Engineer: The target is an HTH-type transcriptional regulator from Hyperthermus butylicus, with this sequence: MIAKTSGRNGGSTASSQAAGGPEVVLGEGVLDDRDKAILHLLAREGVIGVSEIARRLALGKSVVWRKLQKLTAMGLVERVVVNGRPLYRLRPVEEPRN

The starting nanobody, numbered sequentially rather than by an antibody scheme, is: QVQLVESGGGLVQAGGSLRLSCAASGYTSSIATMGWYRQAPGKERELVAGILVKLGIPYYADSVKGRFTISRDNAKNTVYLQMNSLKPEDTAVYYCAARPYGPYGSDYWGQGTQVTVSS

Co-folded model of the target and the binder:
């Protein structure tokens, strides 16, 4: 039964999890410059996949995929399957009910 | 609840210009996107232009790129559609629409405004 705090003051945040980039208002999630770049690209291209987004923005595929999941959960983006391939687009407004 | 009111429709000659306005009221902080859709007789309603409200990022249907510009008033929940170089095929009822944040919210629609482009 021996608890010891051995230690050094580590002190610094080694990773970049600190809030730093531009933020979006409560209820919208947090959007950084890369999220905005993805949204701009979707706005220009219409429907596009993770690999093409990653190439055009010089981002890792896993980074792009994670951001697309966030943007989808926010209701800004939707996933569309075309010829068995998952692509993404800005989410359209749905047609009105009768 | 969100209410949308369109204005600015009318009759214009081909090659002319027209500006539509859509004012949103009610729980407008919940709105993620606003945009314009149109429906010509006998055709399905189609996207014309939209804007991600908080970010100001516009997007357009291919048929209107370079001719139409969507914008947002910086102080208000109003979007505008500037329509230049109008063609007879742009003739339709134009509807303002708003989509809330989140994957499940109901969309809001205005009552529509007629745009008629004569040859």
């Amino acid at each position: 039964m021996i608890a010891k705090t051995s230690g050094r003051n580590g002190g610094s945040t080694a990773s970049s999890q600190a809030a730093g980039g531009p933020e979006v208002v409560l209820g919208e999630g947090v959007l950084d410059d890369r999220d905005k770049a993805i949204l701009h690209l979707l706005a220009r291209e219409g429907v596009i996949g993770v690999s093409e987004i990653a190439r055009r923005l010089a981002l890792g595929k896993s980074v792009v995929w994670r951001k697309l999941q966030k943007l989808t959960a926010m209701g800004l983006v939707e996933r569309v399957v075309v010829n068995g391939r998952p692509l993404y687009r800005l989410r359209p407004v749905e047609e009105p009910r009768n | 609840q969100v209410q949308l009111v369109e204005s600015g429709g009318g009759l214009v000659q081909a090659g002319g210009s027209l500006r539509l306005s859509c004012a949103a009221s009610g729980y407008t902080s919940s709105i993620a996107t606003m945009g314009w859709y149109r429906q010509a007789p006998g055709k399905e309603r189609e996207l014309v232009a939209g804007i991600l409200v908080k970010l100001g990022i516009p997007y357009y249907a291919d048929s209107v790129k370079g001719r139409f510009t969507i914008s947002r008033d910086n102080a208000k929940n109003t979007v505008y559609l500037q329509m230049n170089s109008l063609k007879p095929e742009d003739t339709a009822v134009y509807y303002c629409a708003a989509r809330p944040y989140g994957p499940y919210g109901s969309d809001y629609w205005g009552q529509g405004t007629q745009v008629t482009v004569s040859s």

How does it sit?

Analyst: All the structures and binding changes here come from computation, not measurement. In CDR2, Leu52, Leu55 and Ile57 cover a target helix bearing Lys36, Leu39 and His40, while Lys54 forms a salt bridge with target Glu28. CDR3 and framework residues Tyr37, Arg45 and Trp109 line the target loop from Arg91 to Pro96, with several of them touching Val93. The nanobody's Gly102 also makes a backbone hydrogen bond with target Met74.

Engineer: What do Y59F and D107N do? Tyr59 in CDR2 rests on target Ala43 and Leu90, and Asp107 in CDR3 touches target Val93 and hydrogen-bonds to the Glu94 backbone.

Analyst: The pair is expected to enhance affinity and becomes the incumbent. The pose shifts: Phe59 lies on target Leu90 and Pro92, Asn107 keeps only Val93, and nanobody Thr33 gains Val93, while Arg45 loses Pro96 and Trp109 loses Val93. Dropping a hydroxyl may suit the nonpolar patch, and dropping a negative charge may suit the acidic loop, but neither is tested alone.

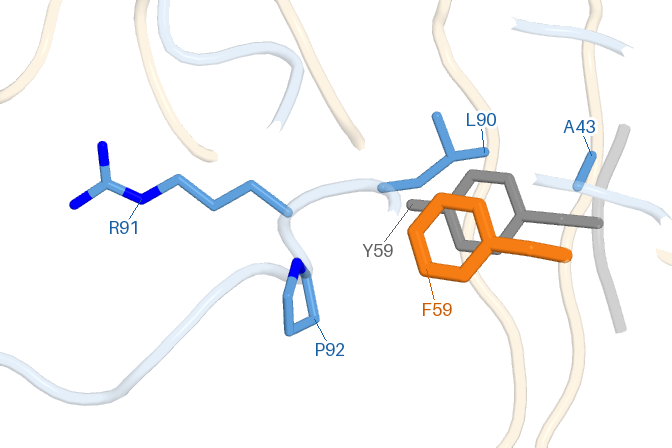
Y59F beside target Ala43, Leu90 and Pro92, with the old side chain gray, the new one orange and target residues blue. Only one of the repeated predictions is pictured each time, with dashes for its possible hydrogen bonds; some don't hold up in repeat predictions, and the text doesn't count them.

Engineer: And I57F with P103L? Ile57 touches target Leu39 and His40, and the backbone of Pro103 in CDR3 hydrogen-bonds to target Arg91.

Analyst: This mutant is far inferior by the score, with no reliable binding arrangement. The ring may crowd the helix, or losing proline may loosen CDR3.

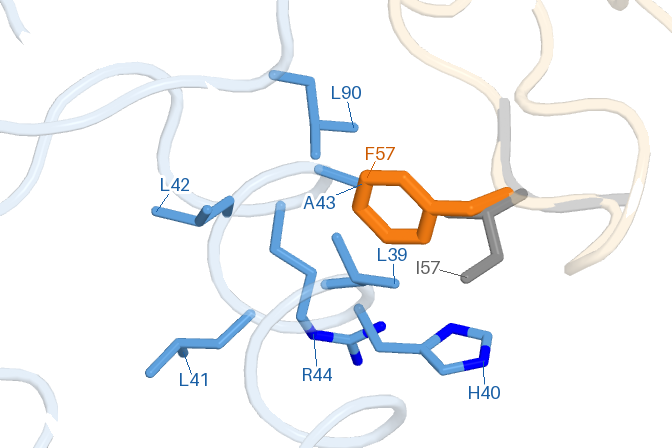
I57F overlaid on the earlier pose, near target Leu39, His40 and Ala43.

Engineer: What about K54E and P100A? In the incumbent, neither Lys54 in CDR2 nor Pro100 in CDR3 holds a steady target contact.

Analyst: They are expected to enhance affinity, and both carry forward. In a shifted pose, Glu54 and Tyr101 reach target Leu26, while Ala100 stays out of contact. Alanine might let CDR3 settle differently, though the credit cannot be divided.

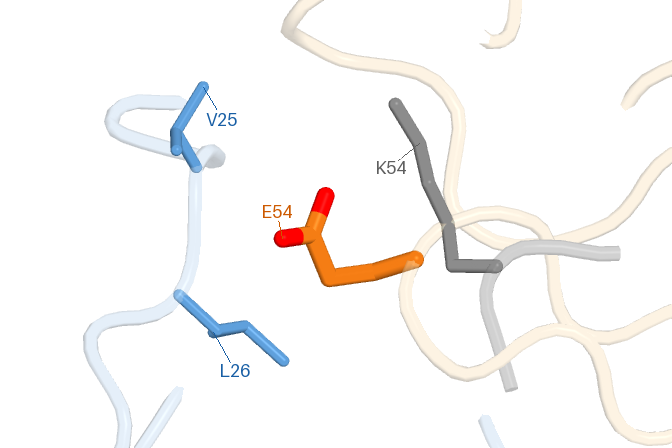
K54E beside target Val25 and Leu26.

Engineer: Take E54L and R99W. Glu54 touches target Leu26. Arg99 in CDR3 hydrogen-bonds to the target's Gly75 backbone and lies against Val93 and Arg91, despite the latter's like charge.

Analyst: A large drop in affinity is expected, and no dependable pose emerges. Tryptophan may be too broad for the space a flexible arginine occupies, but Leu54 could also be responsible.

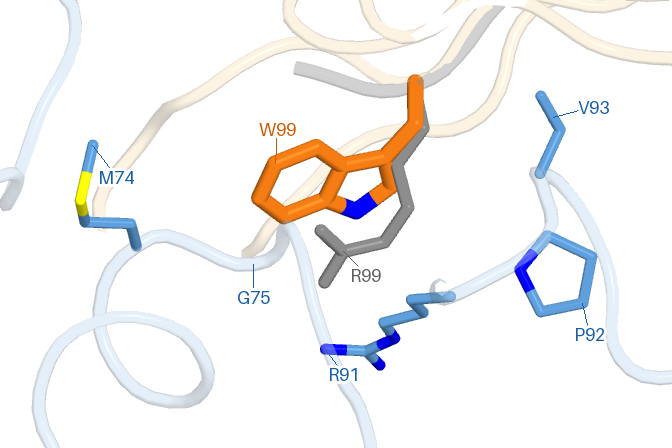
R99W overlaid on the earlier pose, near target Gly75, Arg91 and Val93.

Engineer: How does A98V fare? Ala98 in CDR3 only grazes target Val93.

Analyst: By the score, it is far inferior. Val98 grazes the same residue, so contacts do not explain the loss. A branched side chain might distort the base of CDR3.

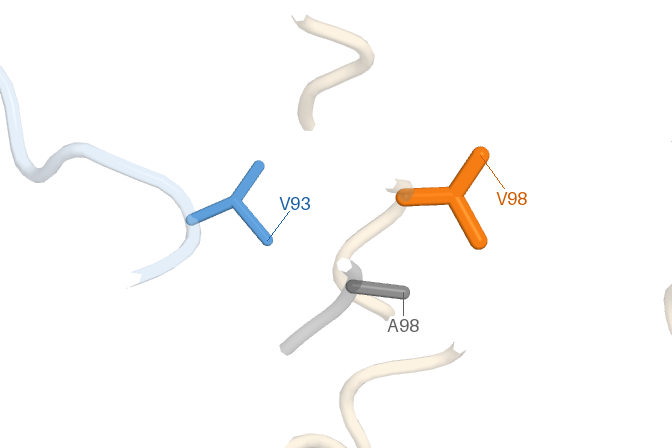
A98V near target Val93.

Engineer: And G35L, at a CDR1 glycine with no steady target contact?

Analyst: Predicted affinity is about level, so the incumbent stays. Leu35 reaches target Pro92 as the pose shifts. There seems to be room, but filling it brings no net benefit.

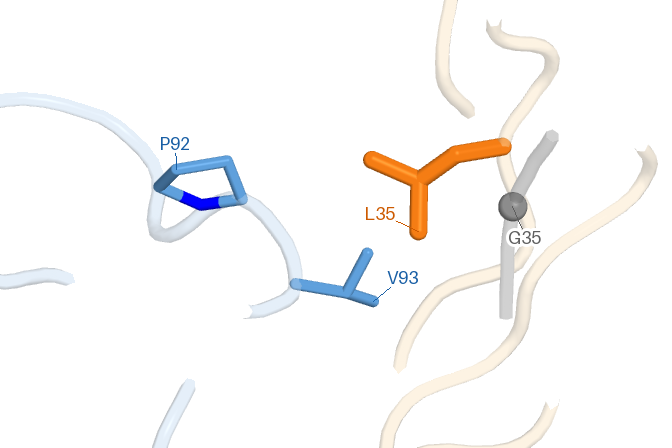
G35L near target Pro92 and Val93.

Engineer: What of Y27M with L52Y? Tyr27 in CDR1 has no regular partner on the target, while Leu52 nestles against target Leu39 and Leu90.

Analyst: The combination is expected to reduce affinity sharply, and its placement is uncertain. Tyrosine may be too large and polar for that leucine patch, or Tyr27 may be needed to shape CDR1.

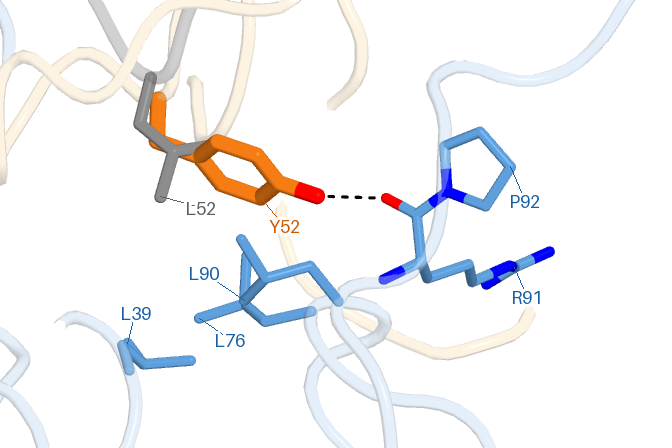
L52Y near target Leu39, Leu76 and Leu90.

Engineer: Consider R99Q and N107S. Arg99 contacts target Gly75, Arg91 and Val93, and Asn107 touches Val93.

Analyst: The mutant roughly ties with the incumbent and is not kept. Gln99 retains target Arg91 and Val93, both new residues hydrogen-bond to the Glu94 backbone, and nanobody Gly102 gains a backbone bond to Arg91. Relief of charge repulsion and the new bonds may just offset the lost contacts.

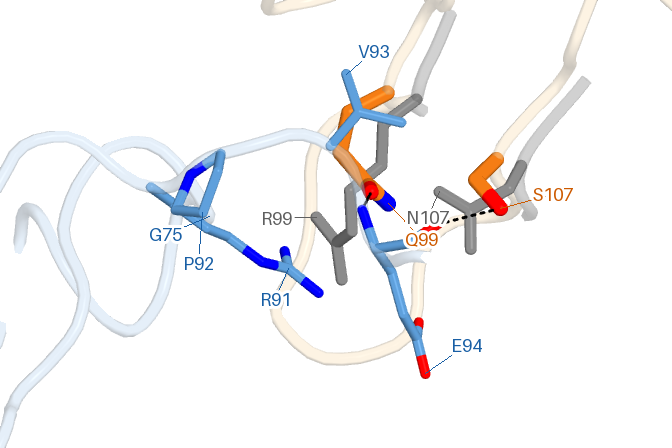
R99Q and N107S near target Arg91, Val93 and Glu94.

Engineer: What happens with I57Q, where isoleucine covers target Leu39 and His40?

Analyst: It is expected to reduce affinity. Gln57 hydrogen-bonds to target His40 and touches Ala43, but leaves Leu39. The polar bond apparently does not repay the lost hydrophobic packing.

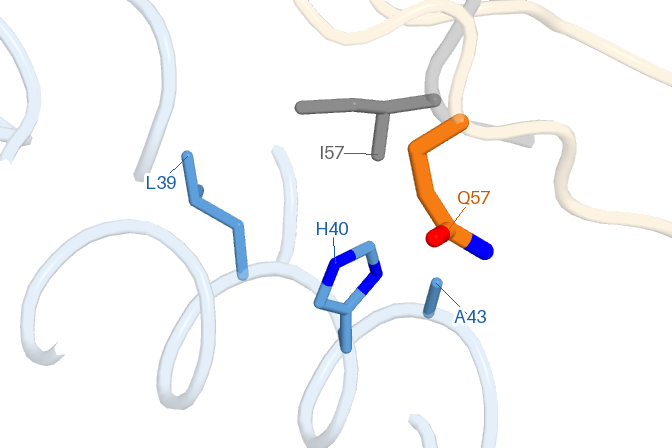
I57Q beside target Leu39, His40 and Ala43.

Engineer: And A98W with G102M? Ala98 brushes target Val93, and Gly102 pairs its backbone with that of target Met74.

Analyst: The result is far inferior by the score, without a trustworthy pose. Since valine alone does badly at 98, tryptophan is suspect. Methionine could also disrupt a turn that needs glycine's flexibility.

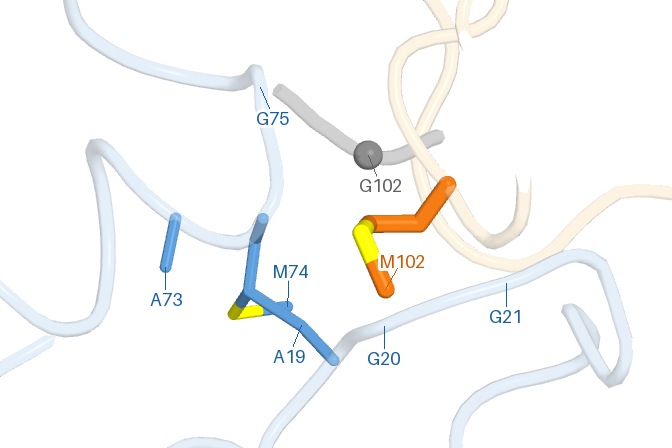
G102M overlaid on the earlier pose, near target Ala73, Met74 and Gly75.

Engineer: How about T33S? Thr33 in CDR1 lightly touches target Leu76, Arg91 and Val93.

Analyst: Affinity is expected to fall. Ser33 still brushes target Arg91 and Val93 but misses Leu76, suggesting that threonine's methyl group fills a useful small space.

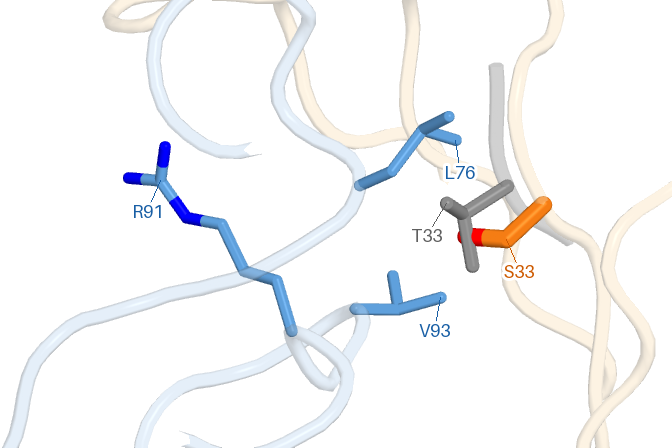
T33S near target Leu76, Arg91 and Val93.

Engineer: What does A97V do? Ala97, at the base of CDR3, sits against target Val93.

Analyst: It is expected to reduce affinity greatly. Val97 keeps that contact and adds none. The fit is probably already tight, leaving little room for extra bulk.

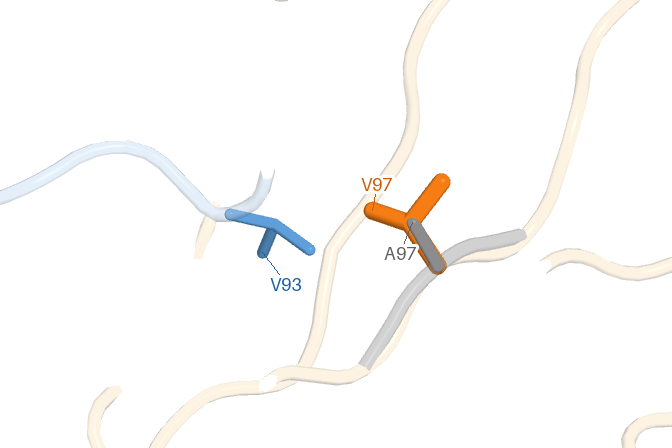
A97V beside target Val93, with the old binder overlaid on the new pose.

Engineer: Take L52I and R99Y. Leu52 meets target Leu39 and Leu90, and Arg99 meets target Gly75, Arg91 and Val93.

Analyst: This mutant is far inferior by the score and has no convincing docked position. A ring at 99 may again fit poorly, though isoleucine's different branching could spoil the packing at 52.

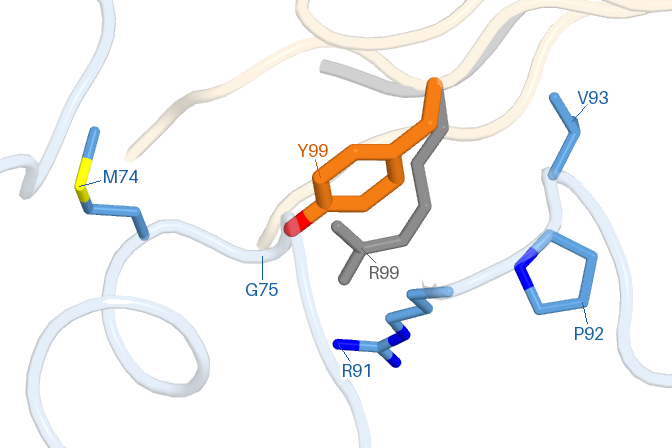
R99Y overlaid on the earlier pose, near target Gly75, Arg91 and Val93.

Engineer: And N107K, where asparagine rests on target Val93?

Analyst: This mutation is expected to enhance affinity, giving a new incumbent. Lys107 still touches Val93, and the added contacts lie elsewhere. Nanobody Arg99 gains a salt bridge with target Glu95 and a hydrogen bond to the Val93 backbone, while Gly102 bonds through its backbone to target Arg91. Positive charge plausibly suits this glutamate-bearing loop, although the lysine forms no salt bridge itself.

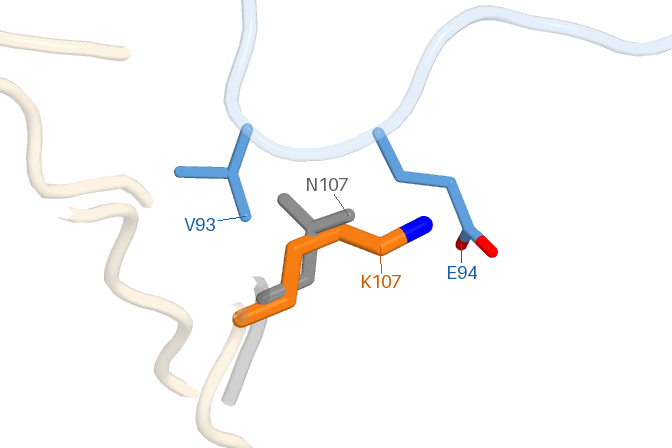
N107K beside target Val93 and Glu94.

Engineer: What about Y101F? Tyr101 in CDR3 now lies against target Gly27, Met74 and Leu76.

Analyst: The score is essentially unchanged, and tyrosine stays. The pose shifts, and Phe101 touches target Leu26 instead. The hydroxyl seems dispensable, perhaps because the ring can find other nonpolar partners.

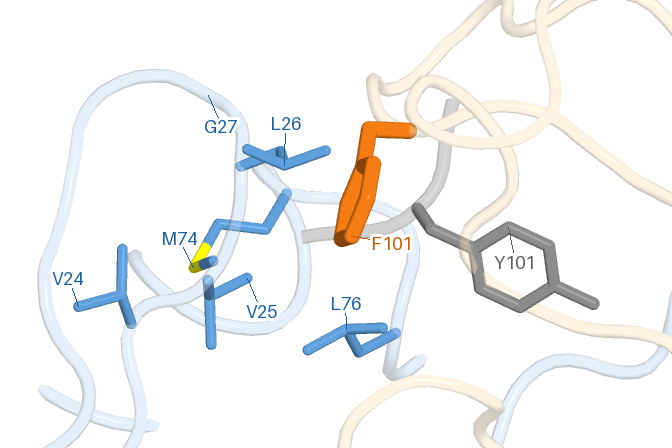
Y101F near target Leu26, Gly27, Met74 and Leu76.

Engineer: How do R99E and Y101Q fare? Arg99 contacts target Arg91, Val93 and Glu95, and Tyr101 covers target Gly27, Met74 and Leu76.

Analyst: They are expected to reduce affinity severely, and the complex cannot be placed with confidence. Glutamate might attract target Arg91 but would repel Glu95, while glutamine gives up the ring's packing. Either could account for the loss.

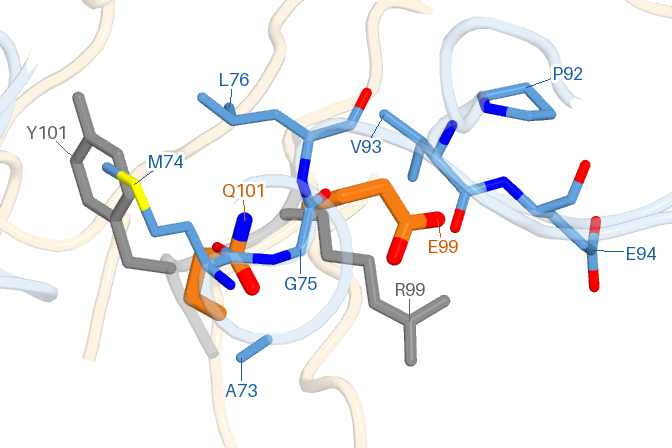
R99E and Y101Q overlaid on the earlier pose, near target Met74, Leu76 and Val93.

Engineer: And S29G with G35R? Ser29 in CDR1 makes no lasting target contact, and Gly35 now just brushes target Val93.

Analyst: By the score, the pair is far inferior. Arg35 bonds to the target's Arg91 backbone and touches Pro92 and Val93, while Gly29 grazes Val24. In the shifted pose, nanobody Tyr27 gains target Gly20 and Gly21 and Trp109 regains Val93, but Thr33 loses Val93 and Tyr37 loses Glu94. As leucine is tolerated at 35, arginine's charge or length may be the trouble, though Gly29 could also loosen CDR1.

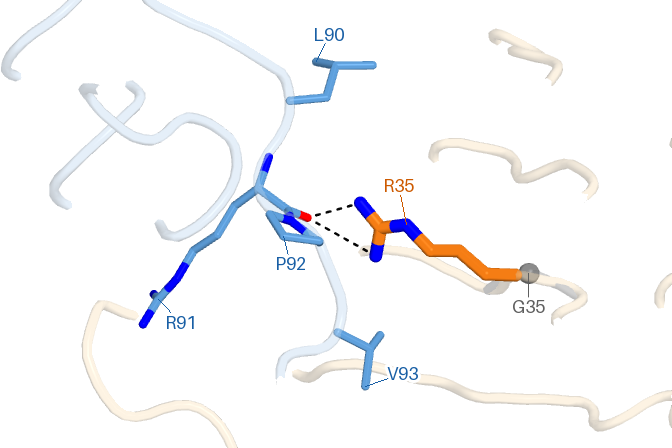
G35R near target Arg91, Pro92 and Val93, with the old binder overlaid on the new pose.

Engineer: What of R99Y with K107R? Arg99 lies along target Arg91 and Val93 and pairs with Glu95, and Lys107 touches Val93.

Analyst: A steep loss of affinity is expected, with no credible pose. Arg107 preserves the charge, so suspicion falls on Tyr99, which cannot form the salt bridge. That remains an inference, since no mutant changes 99 alone.

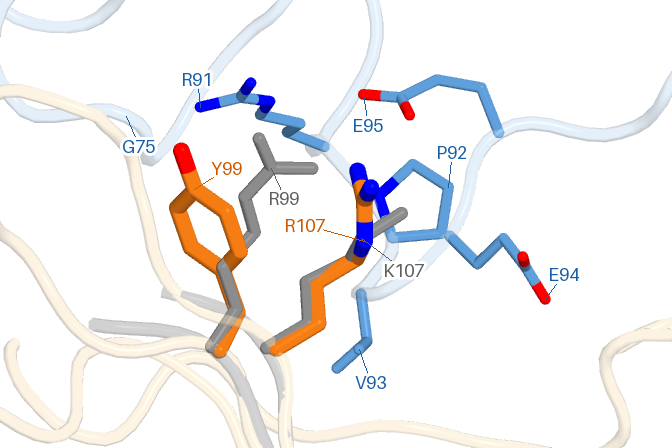
R99Y and K107R overlaid on the earlier pose, near target Arg91, Val93, Glu94 and Glu95.

Engineer: And S29T, at that serine without a steady target contact?

Analyst: Expected affinity is much the same, so it is not adopted. Thr29 also has no steady partner, which may explain why the added methyl matters little.

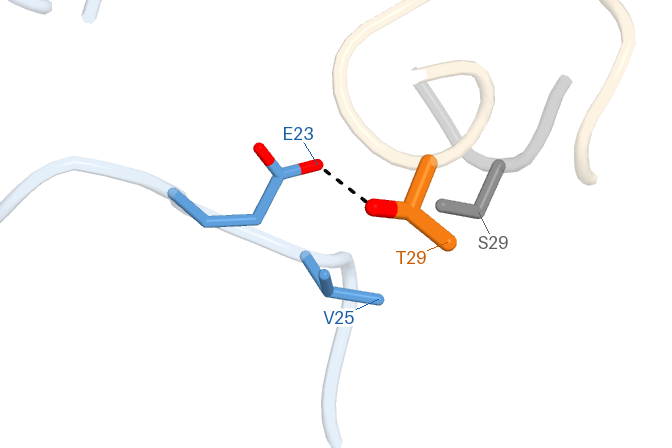
S29T near target Glu23 and Val25.

Engineer: Which design comes out best overall?

Analyst: The one carrying K54E, Y59F, P100A and D107K, the last reached by way of asparagine. It is far superior to the start by the score, and its interface is confidently predicted. Its sequence is: QVQLVESGGGLVQAGGSLRLSCAASGYTSSIATMGWYRQAPGKERELVAGILVELGIPFYADSVKGRFTISRDNAKNTVYLQMNSLKPEDTAVYYCAARAYGPYGSKYWGQGTQVTVSS

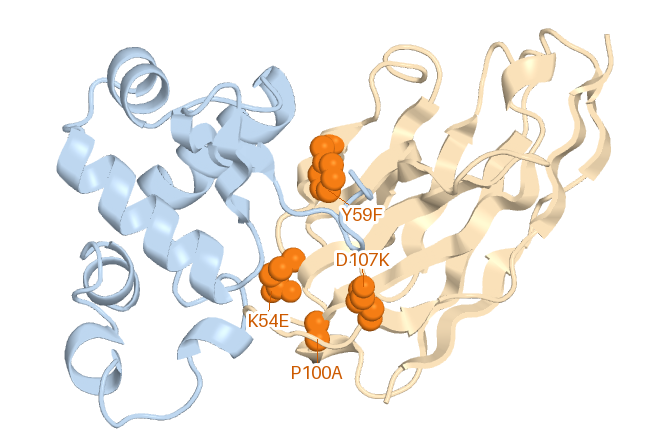
The final complex, with the target pale blue, the binder pale orange and side chains that differ from the start as orange spheres.

Engineer: So what does this target want from a binder?

Analyst: The predictions favor a close fit around target Val93, supplied by the nanobody's Thr33, Tyr37, Ala97, Arg99 and Lys107. Alanine is preferred at 97 and 98, and threonine over serine at 33. Along the target's Glu94 and Glu95, they favor positive charge: lysine at 107, with Arg45 and Arg99 forming salt bridges, although glutamine at 99 holds level alongside Ser107.

The target's Leu39, Leu90 and Pro92 are best served in these models by hydrophobic side chains, namely Leu52, Ile57 and Phe59. At the CDR3 tip, either tyrosine or phenylalanine works at 101, while Gly102 and Pro103 provide backbone bonds to target Met74 and Arg91. Glu54 and Ala100 are supported only as a pair.

The predictions argue against bulk at 97 or 98 and against trading the hydrophobic contact at 57 for a polar one. With less certainty, because the evidence comes from paired mutations, they also disfavor rings or an acid at 99, arginine at 35, and replacing Leu52, Gly102 or Pro103.